# Mutating a minibinder against a Daphnia cystatin

The target was a cystatin domain-containing protein from Daphnia.

Target sequence: MTGGISDNDEPATAEVQTLVEQVKDQITGKMNGTFEVFEAITFRSQVVAGRNYFVKIHVGNDKCIHARIYKNLQREVSVHSIQEDKTREDPITYF

Starting binder: NRPASDPLPGETEAQRMMRVRKQKQYIMVDELLDRAEQQGKTGTAEYKMLLAMLEEIAAYLEANQ

Every structure and outcome here was computed, with nothing measured in the lab.

## 1. Arg19→Glu

The binder carrying Arg19→Glu was predicted to roughly match its parent, the starting design. Arg19, in helix 1, had only grazed target Gly3, and glutamate found no lasting partner. Two backbone hydrogen bonds to target Ile5 also disappeared, at no evident cost. The parent stayed.

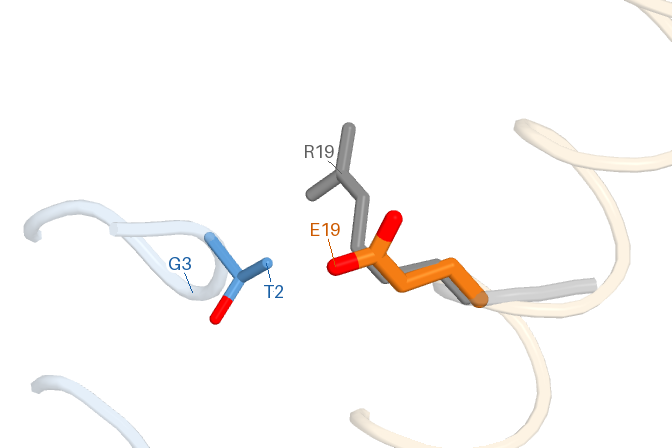
Arg19→Glu near target Thr2 and Gly3, with the old side chain gray, the new one orange and target residues blue. Only one of the repeated predictions is pictured each time, with dashes for its possible hydrogen bonds; the description keeps to bonds found in a majority of the models.

## 2. Pro9→Glu

After Pro9→Glu, predicted affinity held. This loop proline had rested against target Met1, and glutamate gave up that contact, suggesting it mattered little. The mutation was not kept.

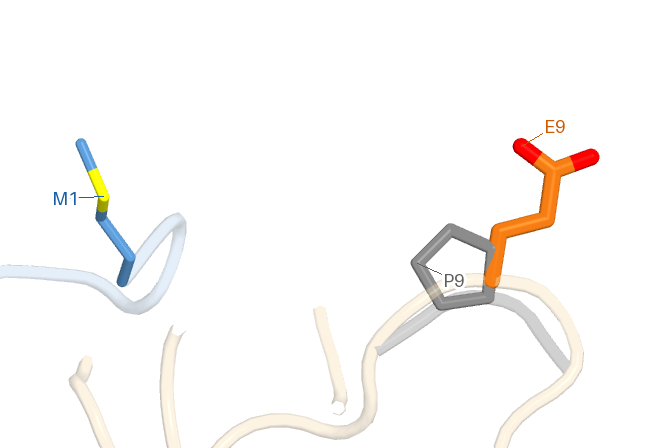
Pro9→Glu beside target Met1.

## 3. Ala4→Glu + Gln23→Arg

The modelled interface for Ala4→Glu + Gln23→Arg was about as good as the parent's. Arg23 gained a hydrogen bond to the backbone of target Ser45, while Glu4 brought its negative charge close to target Asp7. Gain and repulsion may have cancelled, and neither mutation went forward.

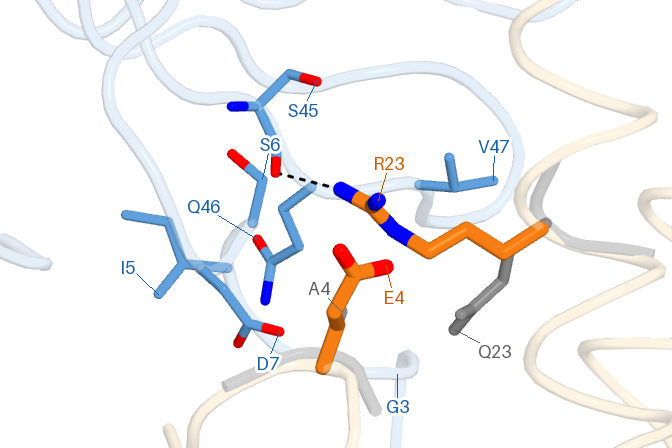
Ala4→Glu + Gln23→Arg with target Ile5, Ser6, Asp7, Ser45 and Val47.

## 4. Asn1→Ala + Leu33→Arg

With Asn1→Ala + Leu33→Arg on the binder, predicted affinity fell far below the parent's. Asn1 had touched target Tyr94, and Leu33, in helix 1, had lain against target Arg75. The variant could not be placed reliably. Repulsion between the arginines was a plausible cause, though this step did not isolate it.

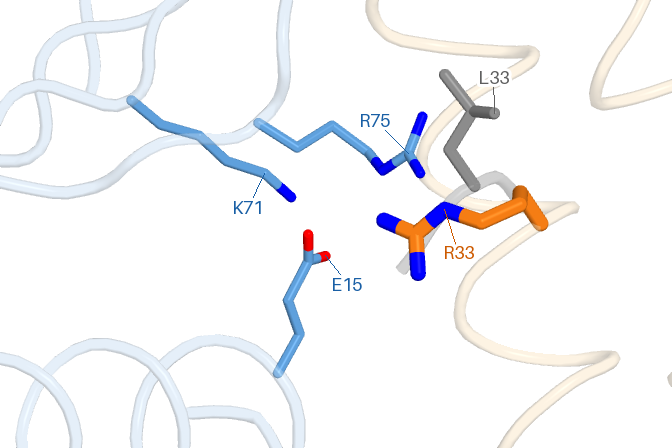
Leu33→Arg with target Glu15, Lys71 and Arg75.

## 5. Leu51→Glu + Leu61→Arg

The calculation estimated that Leu51→Glu + Leu61→Arg, both in helix 2, diminished binding. Position 51 lost its contact with target Arg75, while Arg61 reached target Leu73 and the backbone of Val48. The binder shifted and lost its backbone bonds to target Ile5, so the new contacts apparently did not repay the disruption.

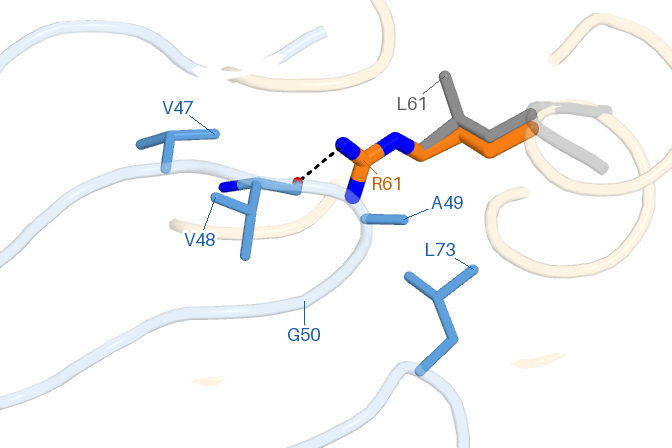
Leu61→Arg near target Val48 and Leu73, with the old binder laid onto the new pose.

## 6. Asp34→Arg + Glu37→Trp

As for Asp34→Arg + Glu37→Trp, predicted binding suffered badly. Both helix 1 acids had formed salt bridges with target Arg75, and Asp34 another with target Lys71. No dependable binding arrangement emerged, probably because this positive patch now faced a like charge and a bulky ring.

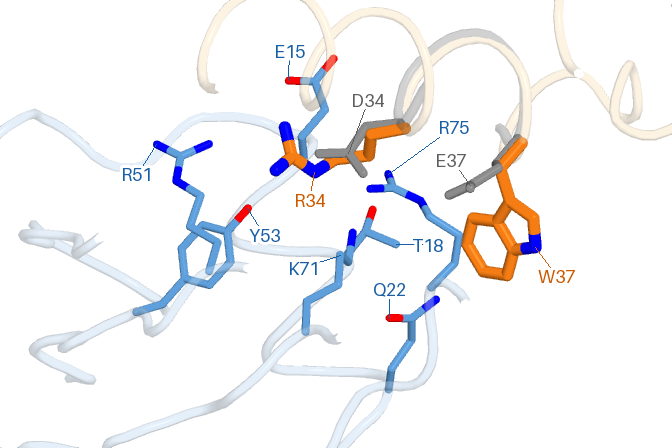
Asp34→Arg + Glu37→Trp laid onto the parent's pose, near target Glu15, Lys71 and Arg75.

## 7. Leu33→Tyr

The binder carrying Leu33→Tyr was predicted to underperform the parent. Tyrosine still lay against target Arg75, but binder Leu51 and Leu54 lost their respective contacts with target Arg75 and Leu73. The larger ring may have held helix 2 away.

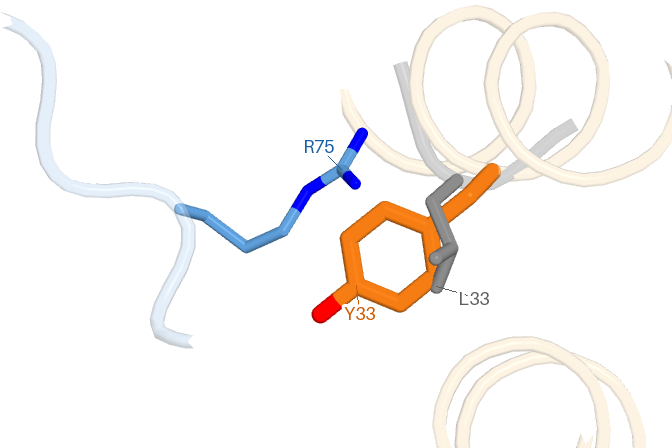
Leu33→Tyr beside target Arg75.

## 8. Pro3→Asn

As a result of Pro3→Asn, predicted affinity increased. Proline, in the binder's opening loop, had only brushed the target, whereas asparagine settled against target Asp7. The backbone of binder Ala4 gained a hydrogen bond to that aspartate, and binder Gln23 met target Val47. Removing proline's rigid ring may have let the loop fit more closely. This design became the parent.

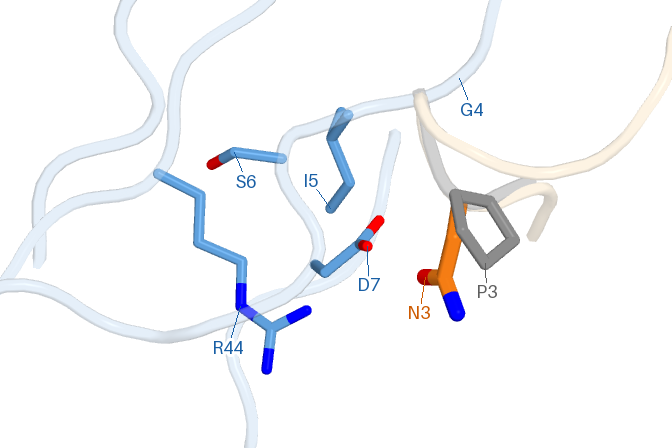
Pro3→Asn with target Gly4, Ile5, Ser6 and Asp7.

## 9. Asn3→Val + Leu33→Phe

The modelled interface for Asn3→Val + Leu33→Phe was worse than the new parent's. Val3 made a backbone hydrogen bond with target Asp7, but both backbone bonds to target Ile5 went. Phe33 stayed against target Arg75. Either the rearranged loop or the added bulk could have been responsible.

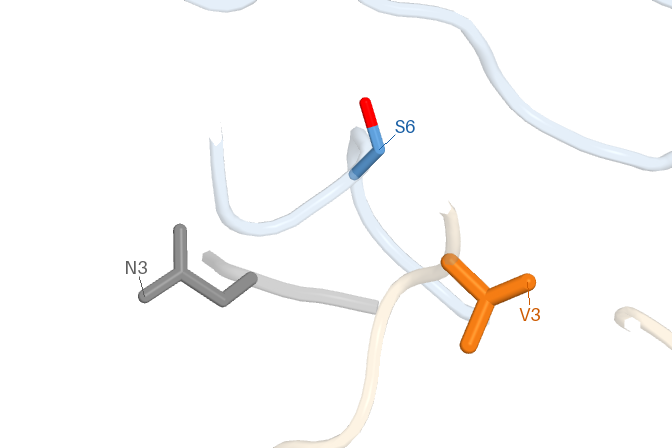
Asn3→Val near target Ser6, with the old binder laid onto the new pose.

## 10. Ala4→Glu + Asp30→Glu

In the variant Ala4→Glu + Asp30→Glu, computed affinity decreased. Glu4 kept its backbone bond to target Ile5 but lost the one to Asp7. In helix 1, Glu30 retained salt bridges with target Arg51 and Arg75, yet its backbone bond to Arg75 vanished, as did binder Glu31's bridge to Arg51. Side-chain length may therefore have mattered alongside charge.

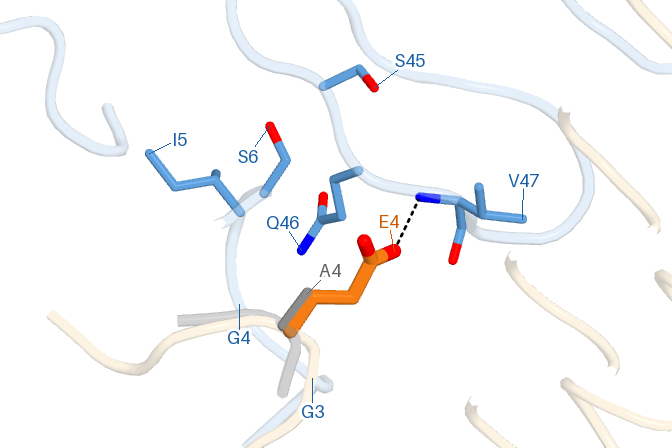
Ala4→Glu with target Gly4, Ile5 and Val47.

## 11. Ala4→Asn + Arg35→Asn

The prediction was that Ala4→Asn + Arg35→Asn weakened binding. Position 35 hardly reached target Glu15 before or after. The clearer change was in the loop, where binder positions 3 and 4 both let go of target Asp7, perhaps undoing the gain from step 8.

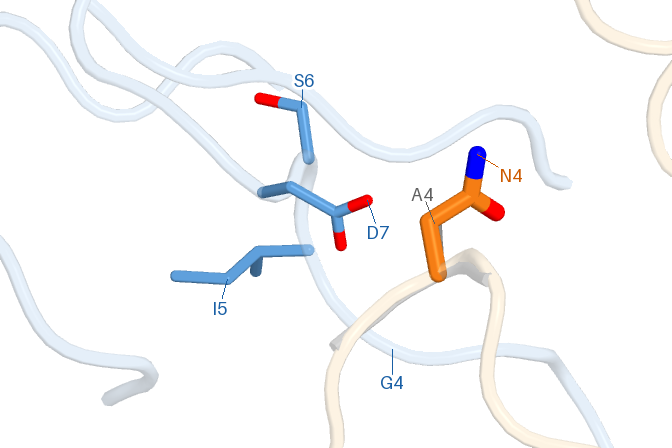
Ala4→Asn with target Ile5, Ser6 and Asp7.

## 12. Tyr26→Met + Glu37→Gln

In the case of Tyr26→Met + Glu37→Gln, predicted binding was essentially unaffected. Met26, in helix 1, still covered target Val47 and Gly50, without tyrosine's hydrogen bond or its contact with target Leu73. Gln37 lost the salt bridge to target Arg75, possibly offset by a new one between binder Asp30 and target Lys71. The parent remained.

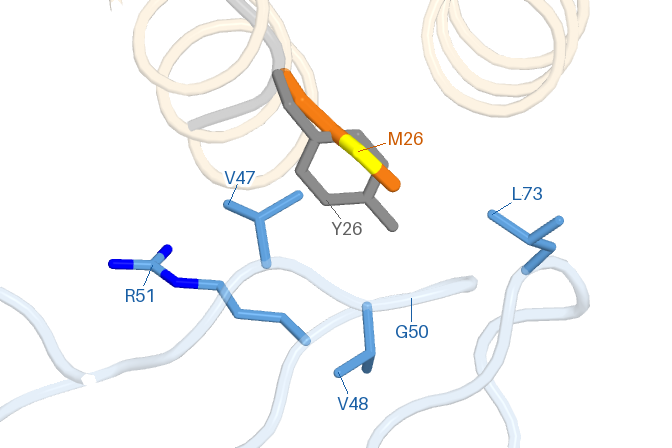
Tyr26→Met with target Val47, Gly50 and Leu73.

## 13. Leu33→Lys

The binder carrying Leu33→Lys was predicted to bind far more weakly than the parent. Leucine had rested on target Arg75, and with lysine no reliable pose was found. This lone mutation pointed to positive charge beside that arginine as the problem.

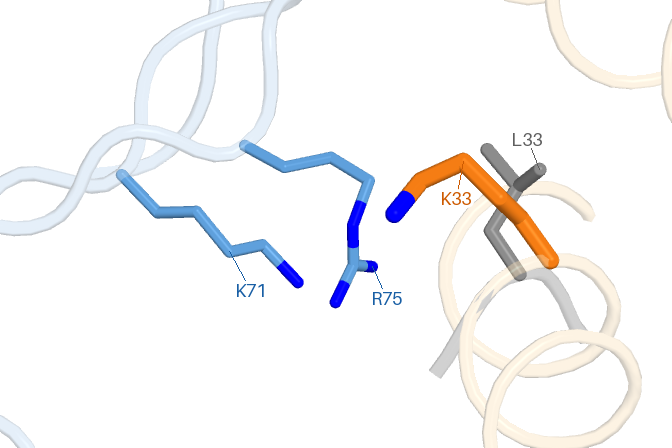
Leu33→Lys near target Lys71 and Arg75.

## 14. Arg2→Val + Ala4→Thr

As a result of Arg2→Val + Ala4→Thr, expected affinity dropped sharply. Both positions lost their backbone bonds to target Ile5, and binder positions 4 and 5 lost their hydrogen bonds to target Asp7. Valine and threonine branch close to the backbone, which may have disfavored the loop's bound shape.

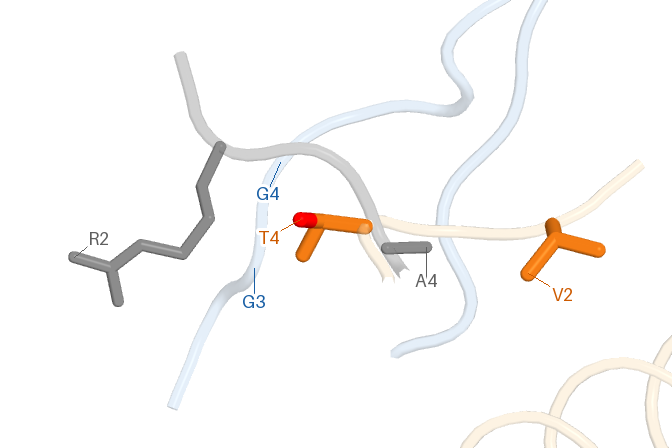
Arg2→Val + Ala4→Thr near target Gly3 and Gly4, with the old binder laid onto the new pose.

## 15. Leu8→Ile + Leu33→Lys

The computed interface for Leu8→Ile + Leu33→Lys was far poorer than the parent's. Loop position 8 had little contact to lose. Lys33 sat against target Arg75, like charge beside like charge, and the binder shifted, rearranging its loop contacts. That fitted the repulsion inferred in step 13.

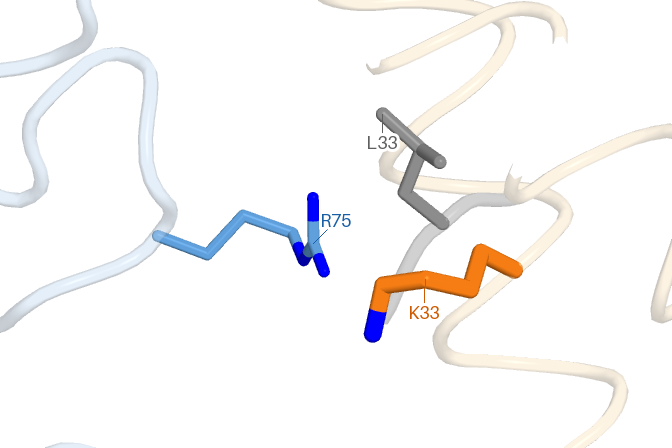
Leu33→Lys beside target Arg75.

## 16. Tyr26→Phe + Gln38→Glu

With Tyr26→Phe + Gln38→Glu on the binder, predicted affinity rose above the parent's. Phe26 kept the ring's contacts with target Val47, Gly50 and Leu73 while shedding the hydrogen bond to Gly50. Glu38 kept a hydrogen bond to target Thr18 and now leaned on it instead of target Glu15. A plain aromatic ring may suit the nonpolar patch, but neither mutation was tested alone. Both entered the new parent.

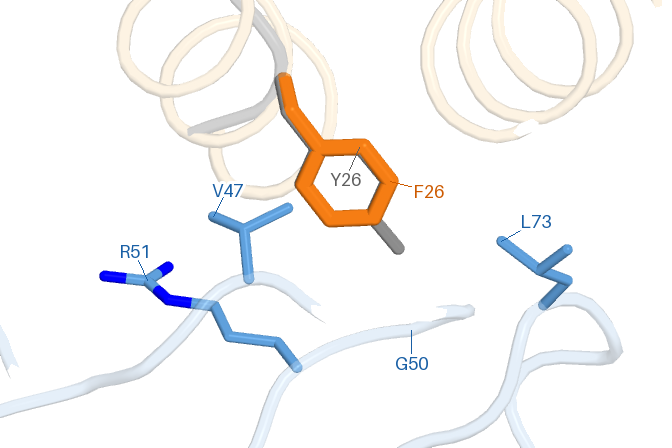
Tyr26→Phe with target Val47, Gly50 and Leu73.

## 17. Asp30→Trp + Glu37→Arg

The calculation estimated that Asp30→Trp + Glu37→Arg reduced binding. Tryptophan touched a broad area and still hydrogen-bonded to target Tyr53, but both positions lost their salt bridges, and Arg37 sat close to target Arg75. Extra contact apparently could not replace matched charges.

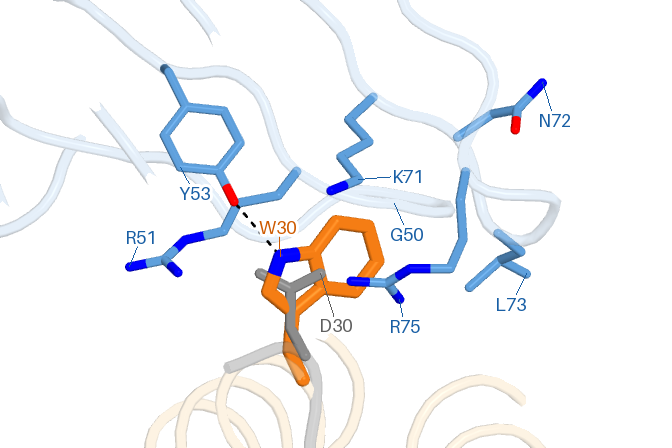
Asp30→Trp with target Arg51, Tyr53, Lys71 and Arg75.

## 18. Leu33→Phe + Asp34→Phe

As for Leu33→Phe + Asp34→Phe, modelled binding suffered. Phe33 remained on target Arg75, while Phe34 traded salt bridges with target Lys71 and Arg75 for contact with Ala14, Glu15 and Thr18 on the target's helix. Lost charge pairing, crowding at position 33, or both could have explained the decline.

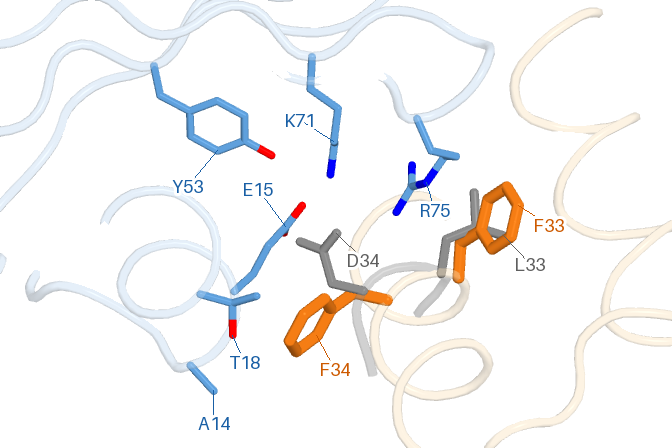
Leu33→Phe + Asp34→Phe with target Ala14, Glu15, Thr18, Lys71 and Arg75.

## What this target wants from a binder

The best design carried Pro3→Asn + Tyr26→Phe + Gln38→Glu. Its interface was confidently modelled, and it was predicted to bind far better than the starting binder.

Final sequence: NRNASDPLPGETEAQRMMRVRKQKQFIMVDELLDRAEEQGKTGTAEYKMLLAMLEEIAAYLEANQ

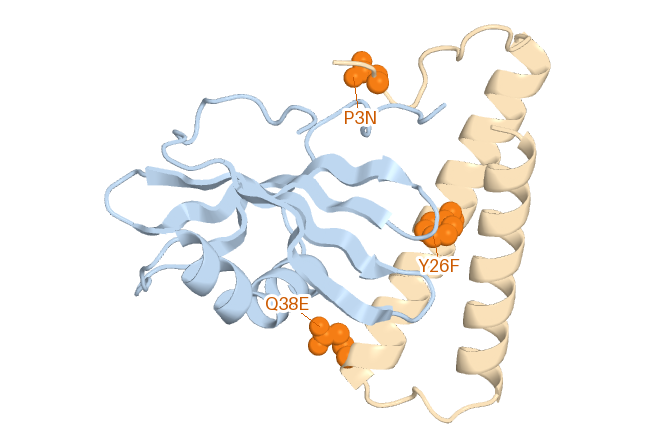
The final complex, with the target pale blue, the binder pale orange and side chains changed from the start as orange spheres.

The predictions favored an acidic face on helix 1, with binder Asp30, Glu31, Asp34 and Glu37 meeting target Arg51, Lys71 and Arg75, although Glu37 proved replaceable in one pairing. Within that face, position 33 did best as leucine, nonpolar and modest in size. Position 26 suited a hydrophobic side chain over target Val47, Gly50 and Leu73, and the best result paired phenylalanine there with Glu38 against target Thr18. From helix 2, Leu51, Leu54 and Ala58 added nonpolar contact with target Arg75 and Leu73. In the opening loop, the predictions preferred Asn3 between Arg2 and a small Ala4, with backbone bonds to target Ile5 and Asp7.

They disfavored positive charge beside target Arg75 most strongly, along with branched residues at binder positions 2 and 4 together. Variants with an aromatic ring at position 33, or with Asp30 or Asp34 replaced, also consistently fell behind, though those aspartates were only ever changed alongside another residue.